Student: The target is a lipocalin-like domain-containing protein from Crocinitomicaceae.

Target sequence: MKIIKYLAIGSVLIASTSLTSCKKEGCTDSAAINYDESAKKDDESCSFQGEAVIWYDESTSQSLTLGGSSTLKYYVDEVLIGSTDASVYWTGAPDCGANGSITVTKDLGNAKSKTFTYKVIDNLGFTVESGILNISANNCENLQISN

Starting nanobody, numbered sequentially along its chain: QVQLVESGGGLVQAGGSLRLSCAVSGRTSSSRSSGWFRQAPGKEREFVAGINPYGIAPYVADSAKGRFTISRDNAKNSVYLQMDSLKPEDTALYYCAAERRERRDTRTVLLKHLYWGQGTQVTVSS

Here is the predicted structure of the unmutated complex.
Amino acid sequence: MKIIKYLAIGSVLIASTSLTSCKKEGCTDSAAINYDESAKKDDESCSFQGEAVIWYDESTSQSLTLGGSSTLKYYVDEVLIGSTDASVYWTGAPDCGANGSITVTKDLGNAKSKTFTYKVIDNLGFTVESGILNISANNCENLQISN
Amino acid sequence: QVQLVESGGGLVQAGGSLRLSCAVSGRTSSSRSSGWFRQAPGKEREFVAGINPYGIAPYVADSAKGRFTISRDNAKNSVYLQMDSLKPEDTALYYCAAERRERRDTRTVLLKHLYWGQGTQVTVSS
Repeated sequence: MKIIKYLAIGSVLIASTSLTSCKKEGCTDSAAINYDESAKKDDESCSFQGEAVIWYDESTSQSLTLGGSSTLKYYVDEVLIGSTDASVYWTGAPDCGANGSITVTKDLGNAKSKTFTYKVIDNLGFTVESGILNISANNCENLQISN
Repeated sequence: QVQLVESGGGLVQAGGSLRLSCAVSGRTSSSRSSGWFRQAPGKEREFVAGINPYGIAPYVADSAKGRFTISRDNAKNSVYLQMDSLKPEDTALYYCAAERRERRDTRTVLLKHLYWGQGTQVTVSS
């Protein structure tokens, strides 16, 4: 008899929870790495990530090698991210993550885009190119080294 | 504008020697990196040797090290490629190339397209 009373109370609580218009909270932005398709209310938890690829073509490779460059080192916000043989080039922009590519992957936190600095330095310490790299959420930015 | 004229190609037996010349015309040819590329049939054009005004020693691709020597005669505005111990694999069209930029900044690499000669054929028979 005590168990039946608690079951009736338990049924009322179950009915209360099923009647709650509790909107599932989570990340509602489909560009986020933690997107929750079932979330109905944004809880400001969205995290973003973006990528860039840094590449050059045959003409640039020829200019580098004739100029005495053999190896290039790639820095993003002064952090070494990779290197290439100056004699190896692409015929067009590779996809981010392509084998042998210089792919930059950045956590953007709550931002949908961030600006970074980049610098490319050859084996002799000469600057090949430097500038600004804009990385956007869920995107592959294309940065061609040229001129 | 810079013009490049190659000469000295020809047919030679394996183990022989050739000397390629590149006459460089223009305002200040010695202020530019110059060198040689080659292209064999069905292959990509590849770097062979270079010389620059930056005080860096002449540089030669690994496939040619110890066999090829690059030099420059500023009085004649000419760049030379001495090729010794030639192999059938050295058979190619040899191009002279030069940077477009006159030397103004020793800390920055020039990325503009090169000036190119029309090429001279080197054929090494076995």

Tutor: Every structure and binding outcome here is predicted rather than measured.

Student: What does the first step, S34T/H113K, do to the starting binder?

Tutor: Computed binding goes up. In CDR3, H113 hydrogen-bonds to target S59, whereas the longer, flexible lysine rests against target N147. In CDR1, serine and threonine alike only graze target L66. The new lysine contact may help, but neither mutation is tested alone. Both carry forward into the incumbent, the best design so far, which changes only when a step beats it.

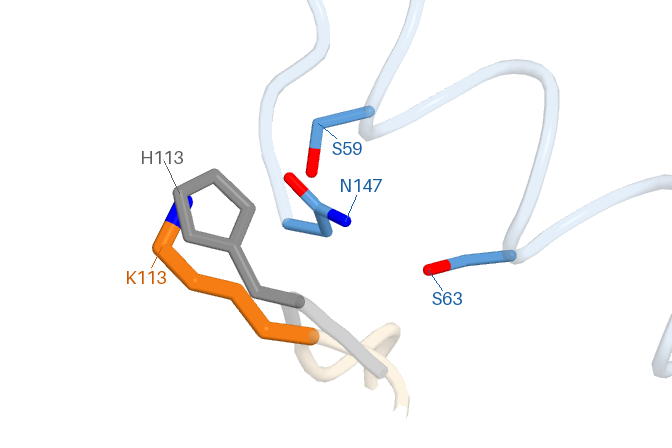
H113K beside target S59, S63 and N147, with the old side chain gray, the new one orange and target residues blue. These views use one predicted model apiece and draw its polar contacts as dashes; some don't hold up in repeat predictions, and the text doesn't count them.

Student: And E99T/L114S, both in CDR3?

Tutor: Computed binding goes down sharply. Binder L114 sits against Q62, S63 and L66 on a target helix, while E99 only brushes target L66 and G67. The variant has no reliable pose, but small, polar serine plausibly cannot replace leucine's nonpolar surface.

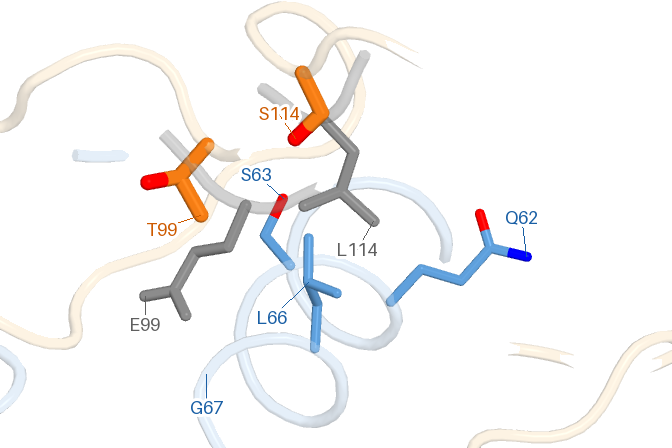
L114S and E99T with target Q62, S63, L66 and G67.

Student: What about L111V/L114F, in the same loop?

Tutor: That sends computed binding far down. Binder L111 normally meets target L64 and N147. Valine shortens its reach, while phenylalanine puts a bulky ring at 114. No dependable complex emerges, so I can only infer that shape matters as well as hydrophobicity.

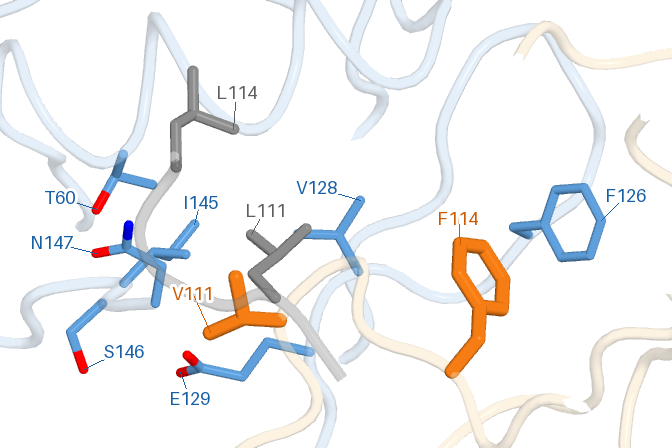
L111V and L114F with target residues including T60, V128 and N147.

Student: How does G35P/L111R fare?

Tutor: Computed binding drops steeply, and the binder cannot be placed with confidence. Arginine would bring a charge to leucine's spot beside target L64. Proline could also distort the backbone at CDR1's G35, which lies just within reach of target L66. Either could be responsible.

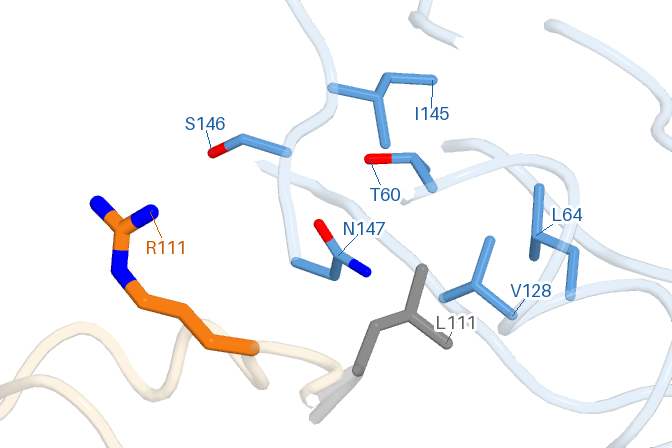
L111R overlaid on the incumbent's pose, near target L64, V128 and N147.

Student: What comes of R101Q/L111Y in CDR3?

Tutor: Computed binding goes down. Binder R101 forms a salt bridge with target D122, lies against G67, and hydrogen-bonds to S69 and the L64 backbone. Neutral glutamine holds no lasting contact. Tyrosine at 111 leaves target L64 and N147 and only skims S63.

The pose shifts, and new contacts appear, including a salt bridge from binder R103 to target D122. But binder R107 and V109 lose their backbone hydrogen bonds with T127 on a target strand, and the gains apparently do not cover the losses.

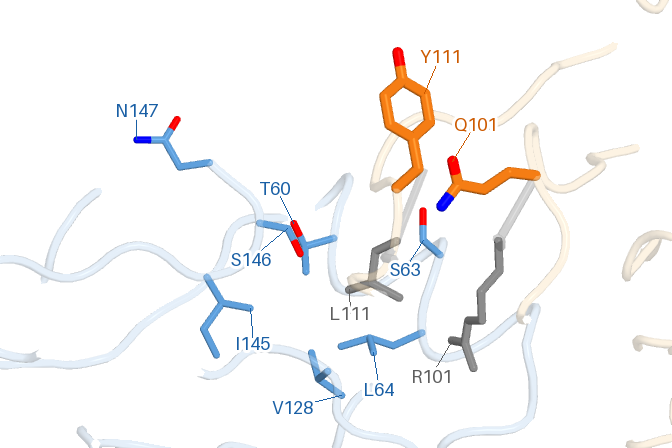
L111Y and R101Q with target residues including S63, L64 and N147.

Student: What happens with Y59P/L114R?

Tutor: There is a large fall in computed binding. In CDR2, Y59 hydrogen-bonds to the backbone of target L66 and leans on L66 and G68. Proline has neither its hydroxyl nor its aromatic ring, and arginine adds charge where binder L114 meets the helix. Both look costly, though there is no trustworthy pose to check.

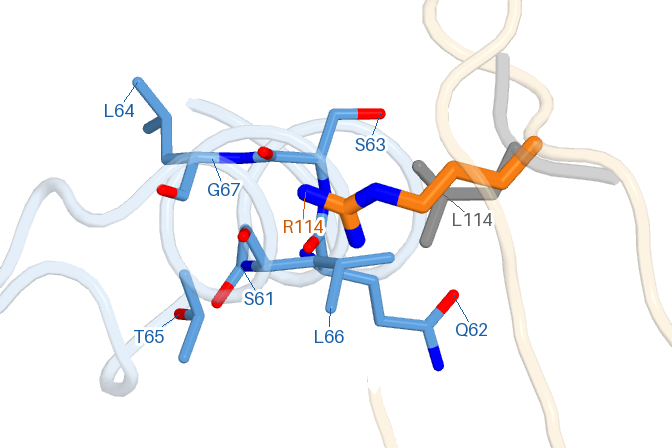
L114R overlaid on the incumbent's pose, near target Q62, S63 and L66.

Student: And G35Y/T106Y?

Tutor: Computed binding goes down a long way. Binder G35 only grazes target L66, as CDR3's T106 does target F126, so lost contacts explain little. With the complex uncertain, I can only suggest that a tyrosine ring crowds the interface or the binder's own fold.

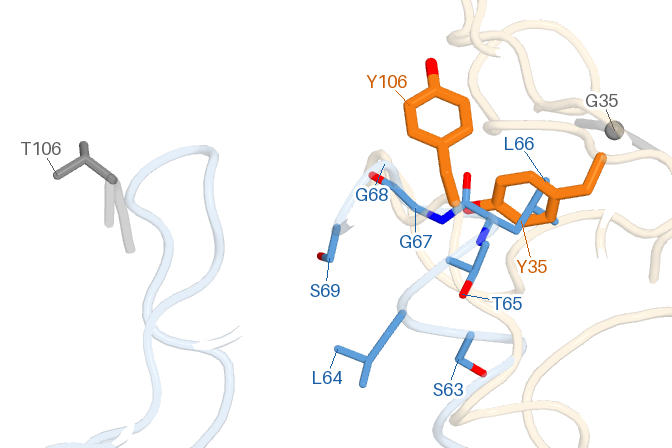
T106Y and G35Y overlaid on the incumbent's pose, with target S63 through S69.

Student: Where does R101F/L114V lead?

Tutor: To much lower computed binding. Phenylalanine cannot reproduce arginine's salt bridge or hydrogen bonds, and finds no stable partner. The shorter valine at 114 keeps target S63 and L66 but loses Q62. Binder V109 also comes away from target V128. Any of these losses could contribute.

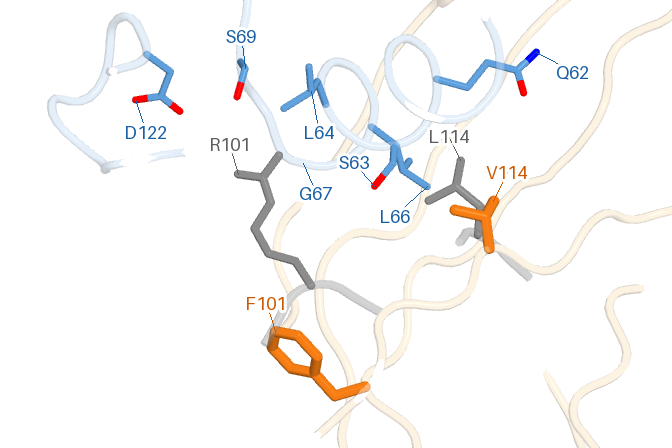
L114V and R101F with target residues including Q62, L66, S69 and D122.

Student: What does S33W/V109Y do?

Tutor: It takes computed binding down steeply. Binder V109 nestles against target F126 and V128 while its backbone pairs with T127, an arrangement that suits a compact, strand-favoring residue. Tyrosine may be too large there, as may tryptophan where CDR1's S33 brushes target L66. There is no convincing pose to settle it.

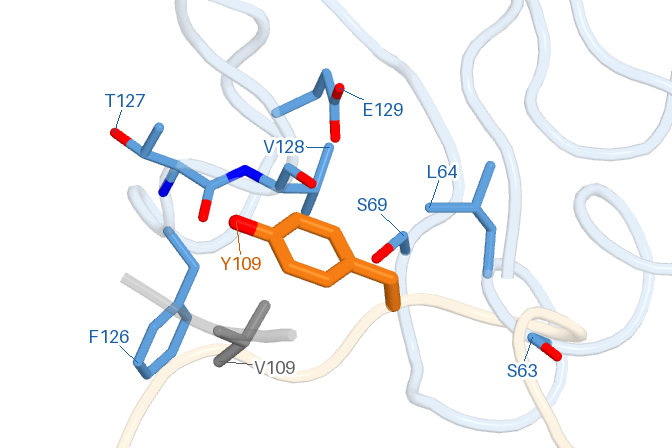
V109Y overlaid on the incumbent's pose, near target F126, T127 and V128.

Student: How about V109D/L114T?

Tutor: Computed binding falls heavily, leaving the binder's placement unresolved. Aspartate would put a charge beside nonpolar target F126 and V128, and threonine offers target L66 a shorter, more polar partner. Both hydrophobic patches probably suffer.

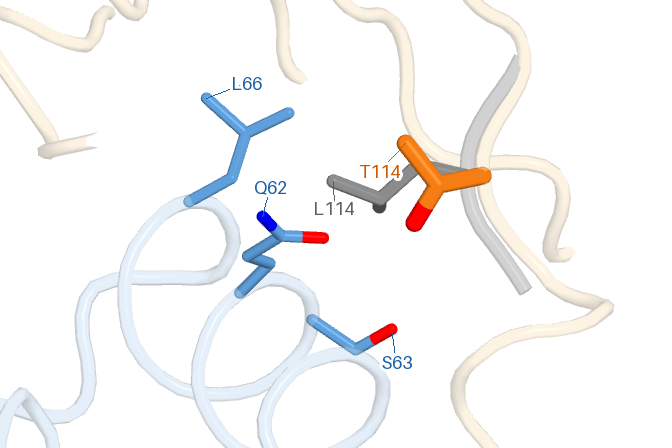
L114T overlaid on the incumbent's pose, near target Q62, S63 and L66.

Student: And E99Q/T106P?

Tutor: Computed binding goes up. Like the residues they replace, Q99 only brushes target L66 and G67, and P106 only brushes target F126. The gains come elsewhere in CDR3: V109 now also rests on target T127, and L111 on target V128. Removing a charge or stiffening the loop with proline may seat it better against the strand, but the two effects cannot be separated. Both mutations join the incumbent.

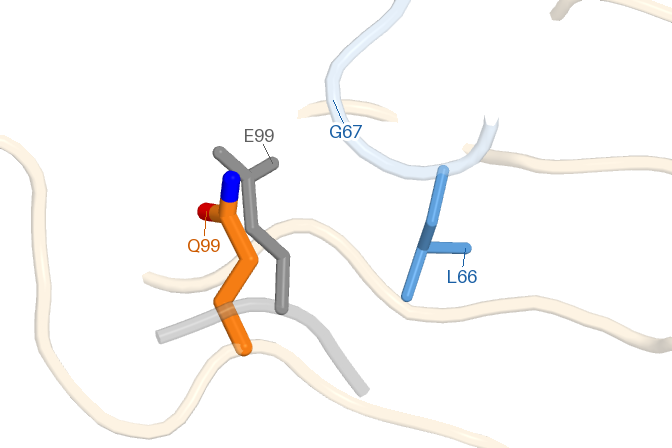
E99Q beside target L66 and G67.

Student: What does N52R/L114P do to that incumbent?

Tutor: Computed binding goes down. In CDR2, N52 has no consistent contact, whereas arginine hydrogen-bonds to the backbone of target G67. But proline at 114 keeps only target S63, giving up Q62 and L66. Binder F47 also loses target L66, and binder R103 loses target F126. The thinner packing probably outweighs the added hydrogen bonding.

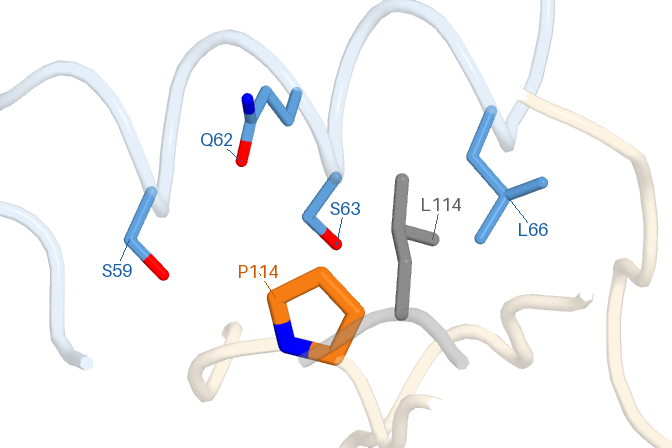
L114P with target S59, Q62, S63 and L66.

Student: How does S33V/N52R compare?

Tutor: Computed binding stays about level, so the incumbent stands. Binder S33 by now sits against target L66, and valine does likewise. R52 only skims target G67 and L124, while binder R103 and V109 lose packing against target F126 and T127, respectively. Since N52R seems tolerated here, L114P is the likelier cause of the previous drop.

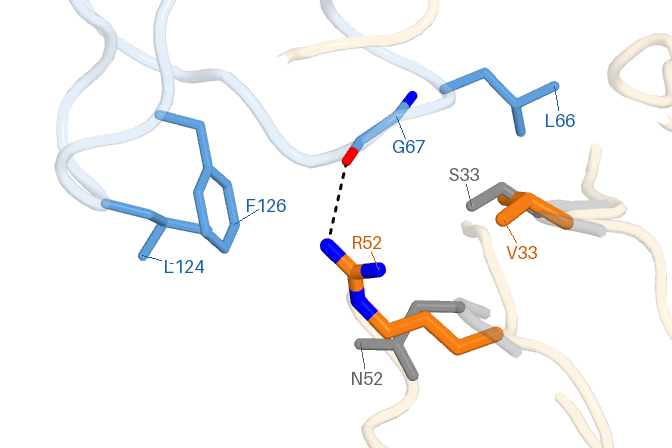
S33V and N52R with target L66, G67, L124 and F126.

Student: And S33V/V109Y?

Tutor: Computed binding goes down sharply. V33 still meets target L66, but tyrosine at 109 loses the backbone pairing with target T127 and the close fit along F126 to V128, merely grazing T127 and V128. Binder R103 also leaves target F126. S33V appears harmless in the previous step, which points to V109Y.

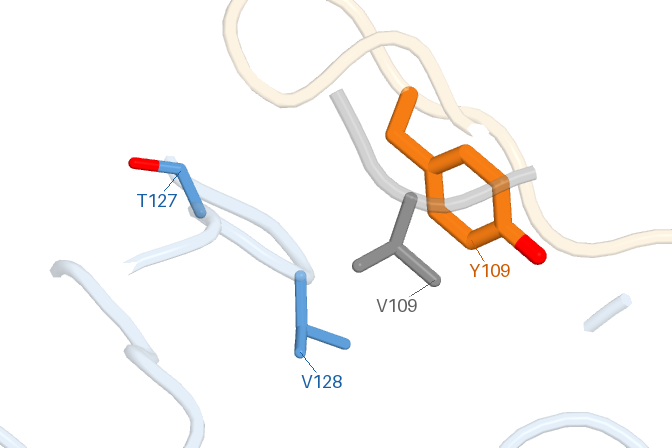
V109Y beside target T127 and V128, with the incumbent overlaid on the new pose.

Student: What about V109G/L111I?

Tutor: The loss of computed binding is large. Isoleucine at 111 keeps target L64 and V128 and trades N147 for T60, and binder Q99 gains a hydrogen bond to the target S63 backbone. Glycine at 109, however, loses the pairing with target T127 and hardly reaches V128. Being flexible and lacking a side chain, it is the likelier culprit.

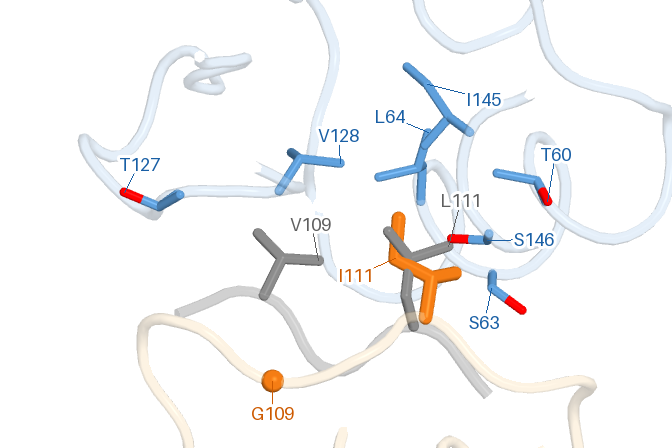
L111I and V109G with target residues including T60, L64, T127 and V128.

Student: What happens with G50M/K112L?

Tutor: Computed binding goes far down, with no credible pose. Methionine may crowd the spot where CDR2's G50 lightly touches target L66. Binder K112 hydrogen-bonds to target S63 through its own backbone, which leucine could also do, so that contact does not explain the result.

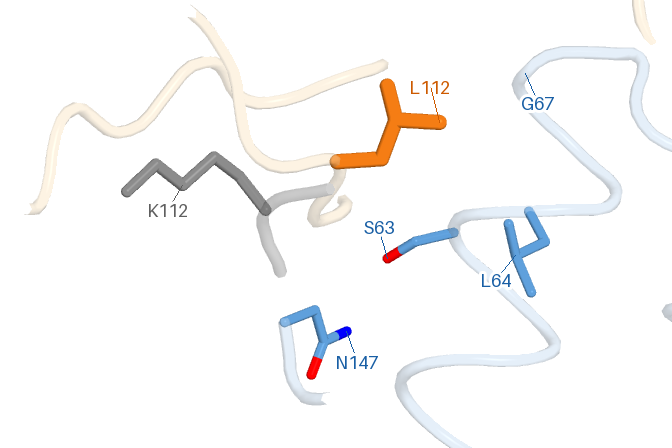
K112L overlaid on the incumbent's pose, near target S63, L64, G67 and N147.

Student: Which design is best overall?

Tutor: The one carrying S34T/E99Q/T106P/H113K. Its computed binding is far above the start's, and its interface is predicted with confidence.

Final sequence: QVQLVESGGGLVQAGGSLRLSCAVSGRTSSSRSTGWFRQAPGKEREFVAGINPYGIAPYVADSAKGRFTISRDNAKNSVYLQMDSLKPEDTALYYCAAQRRERRDPRTVLLKKLYWGQGTQVTVSS

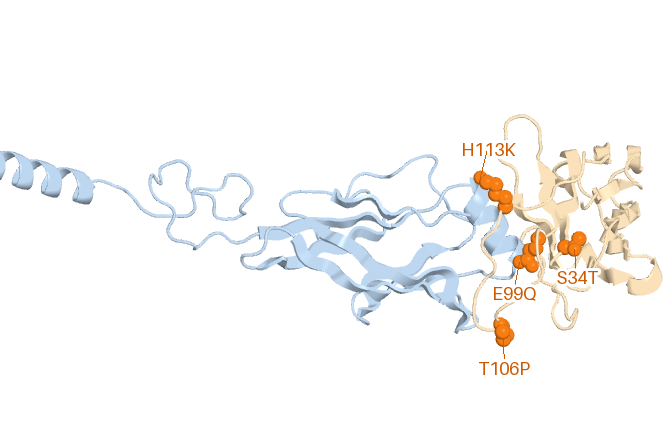
The final complex, with the target pale blue, the binder pale orange and the side chains that differ from the start as orange spheres.

Student: So what does this target want from a binder?

Tutor: The predictions favor a binder that holds both a helix and a strand. On the target helix, L66 is surrounded by binder S33, L114 and framework aromatics F37 and F47, while binder W116 meets target Q62. On the strand, binder R107 and V109 pair backbones with target T127, and R103 and V109 cover target F126. Binder L111 spans the two, touching target L64 and V128. Around them, binder E44 and the K112 backbone hydrogen-bond to target Y89 and S63, and binder K113 rests on target N147.

They favor valine at 109 and leucine at 111 and 114. Every step making one of these smaller, larger, polar or charged lowers computed binding, though always alongside a second mutation. They also lean toward keeping R101 and glycine at 35 and 50. The predicted gains come with mutations at the margins of the interface that leave its closely fitted hydrophobic core in place.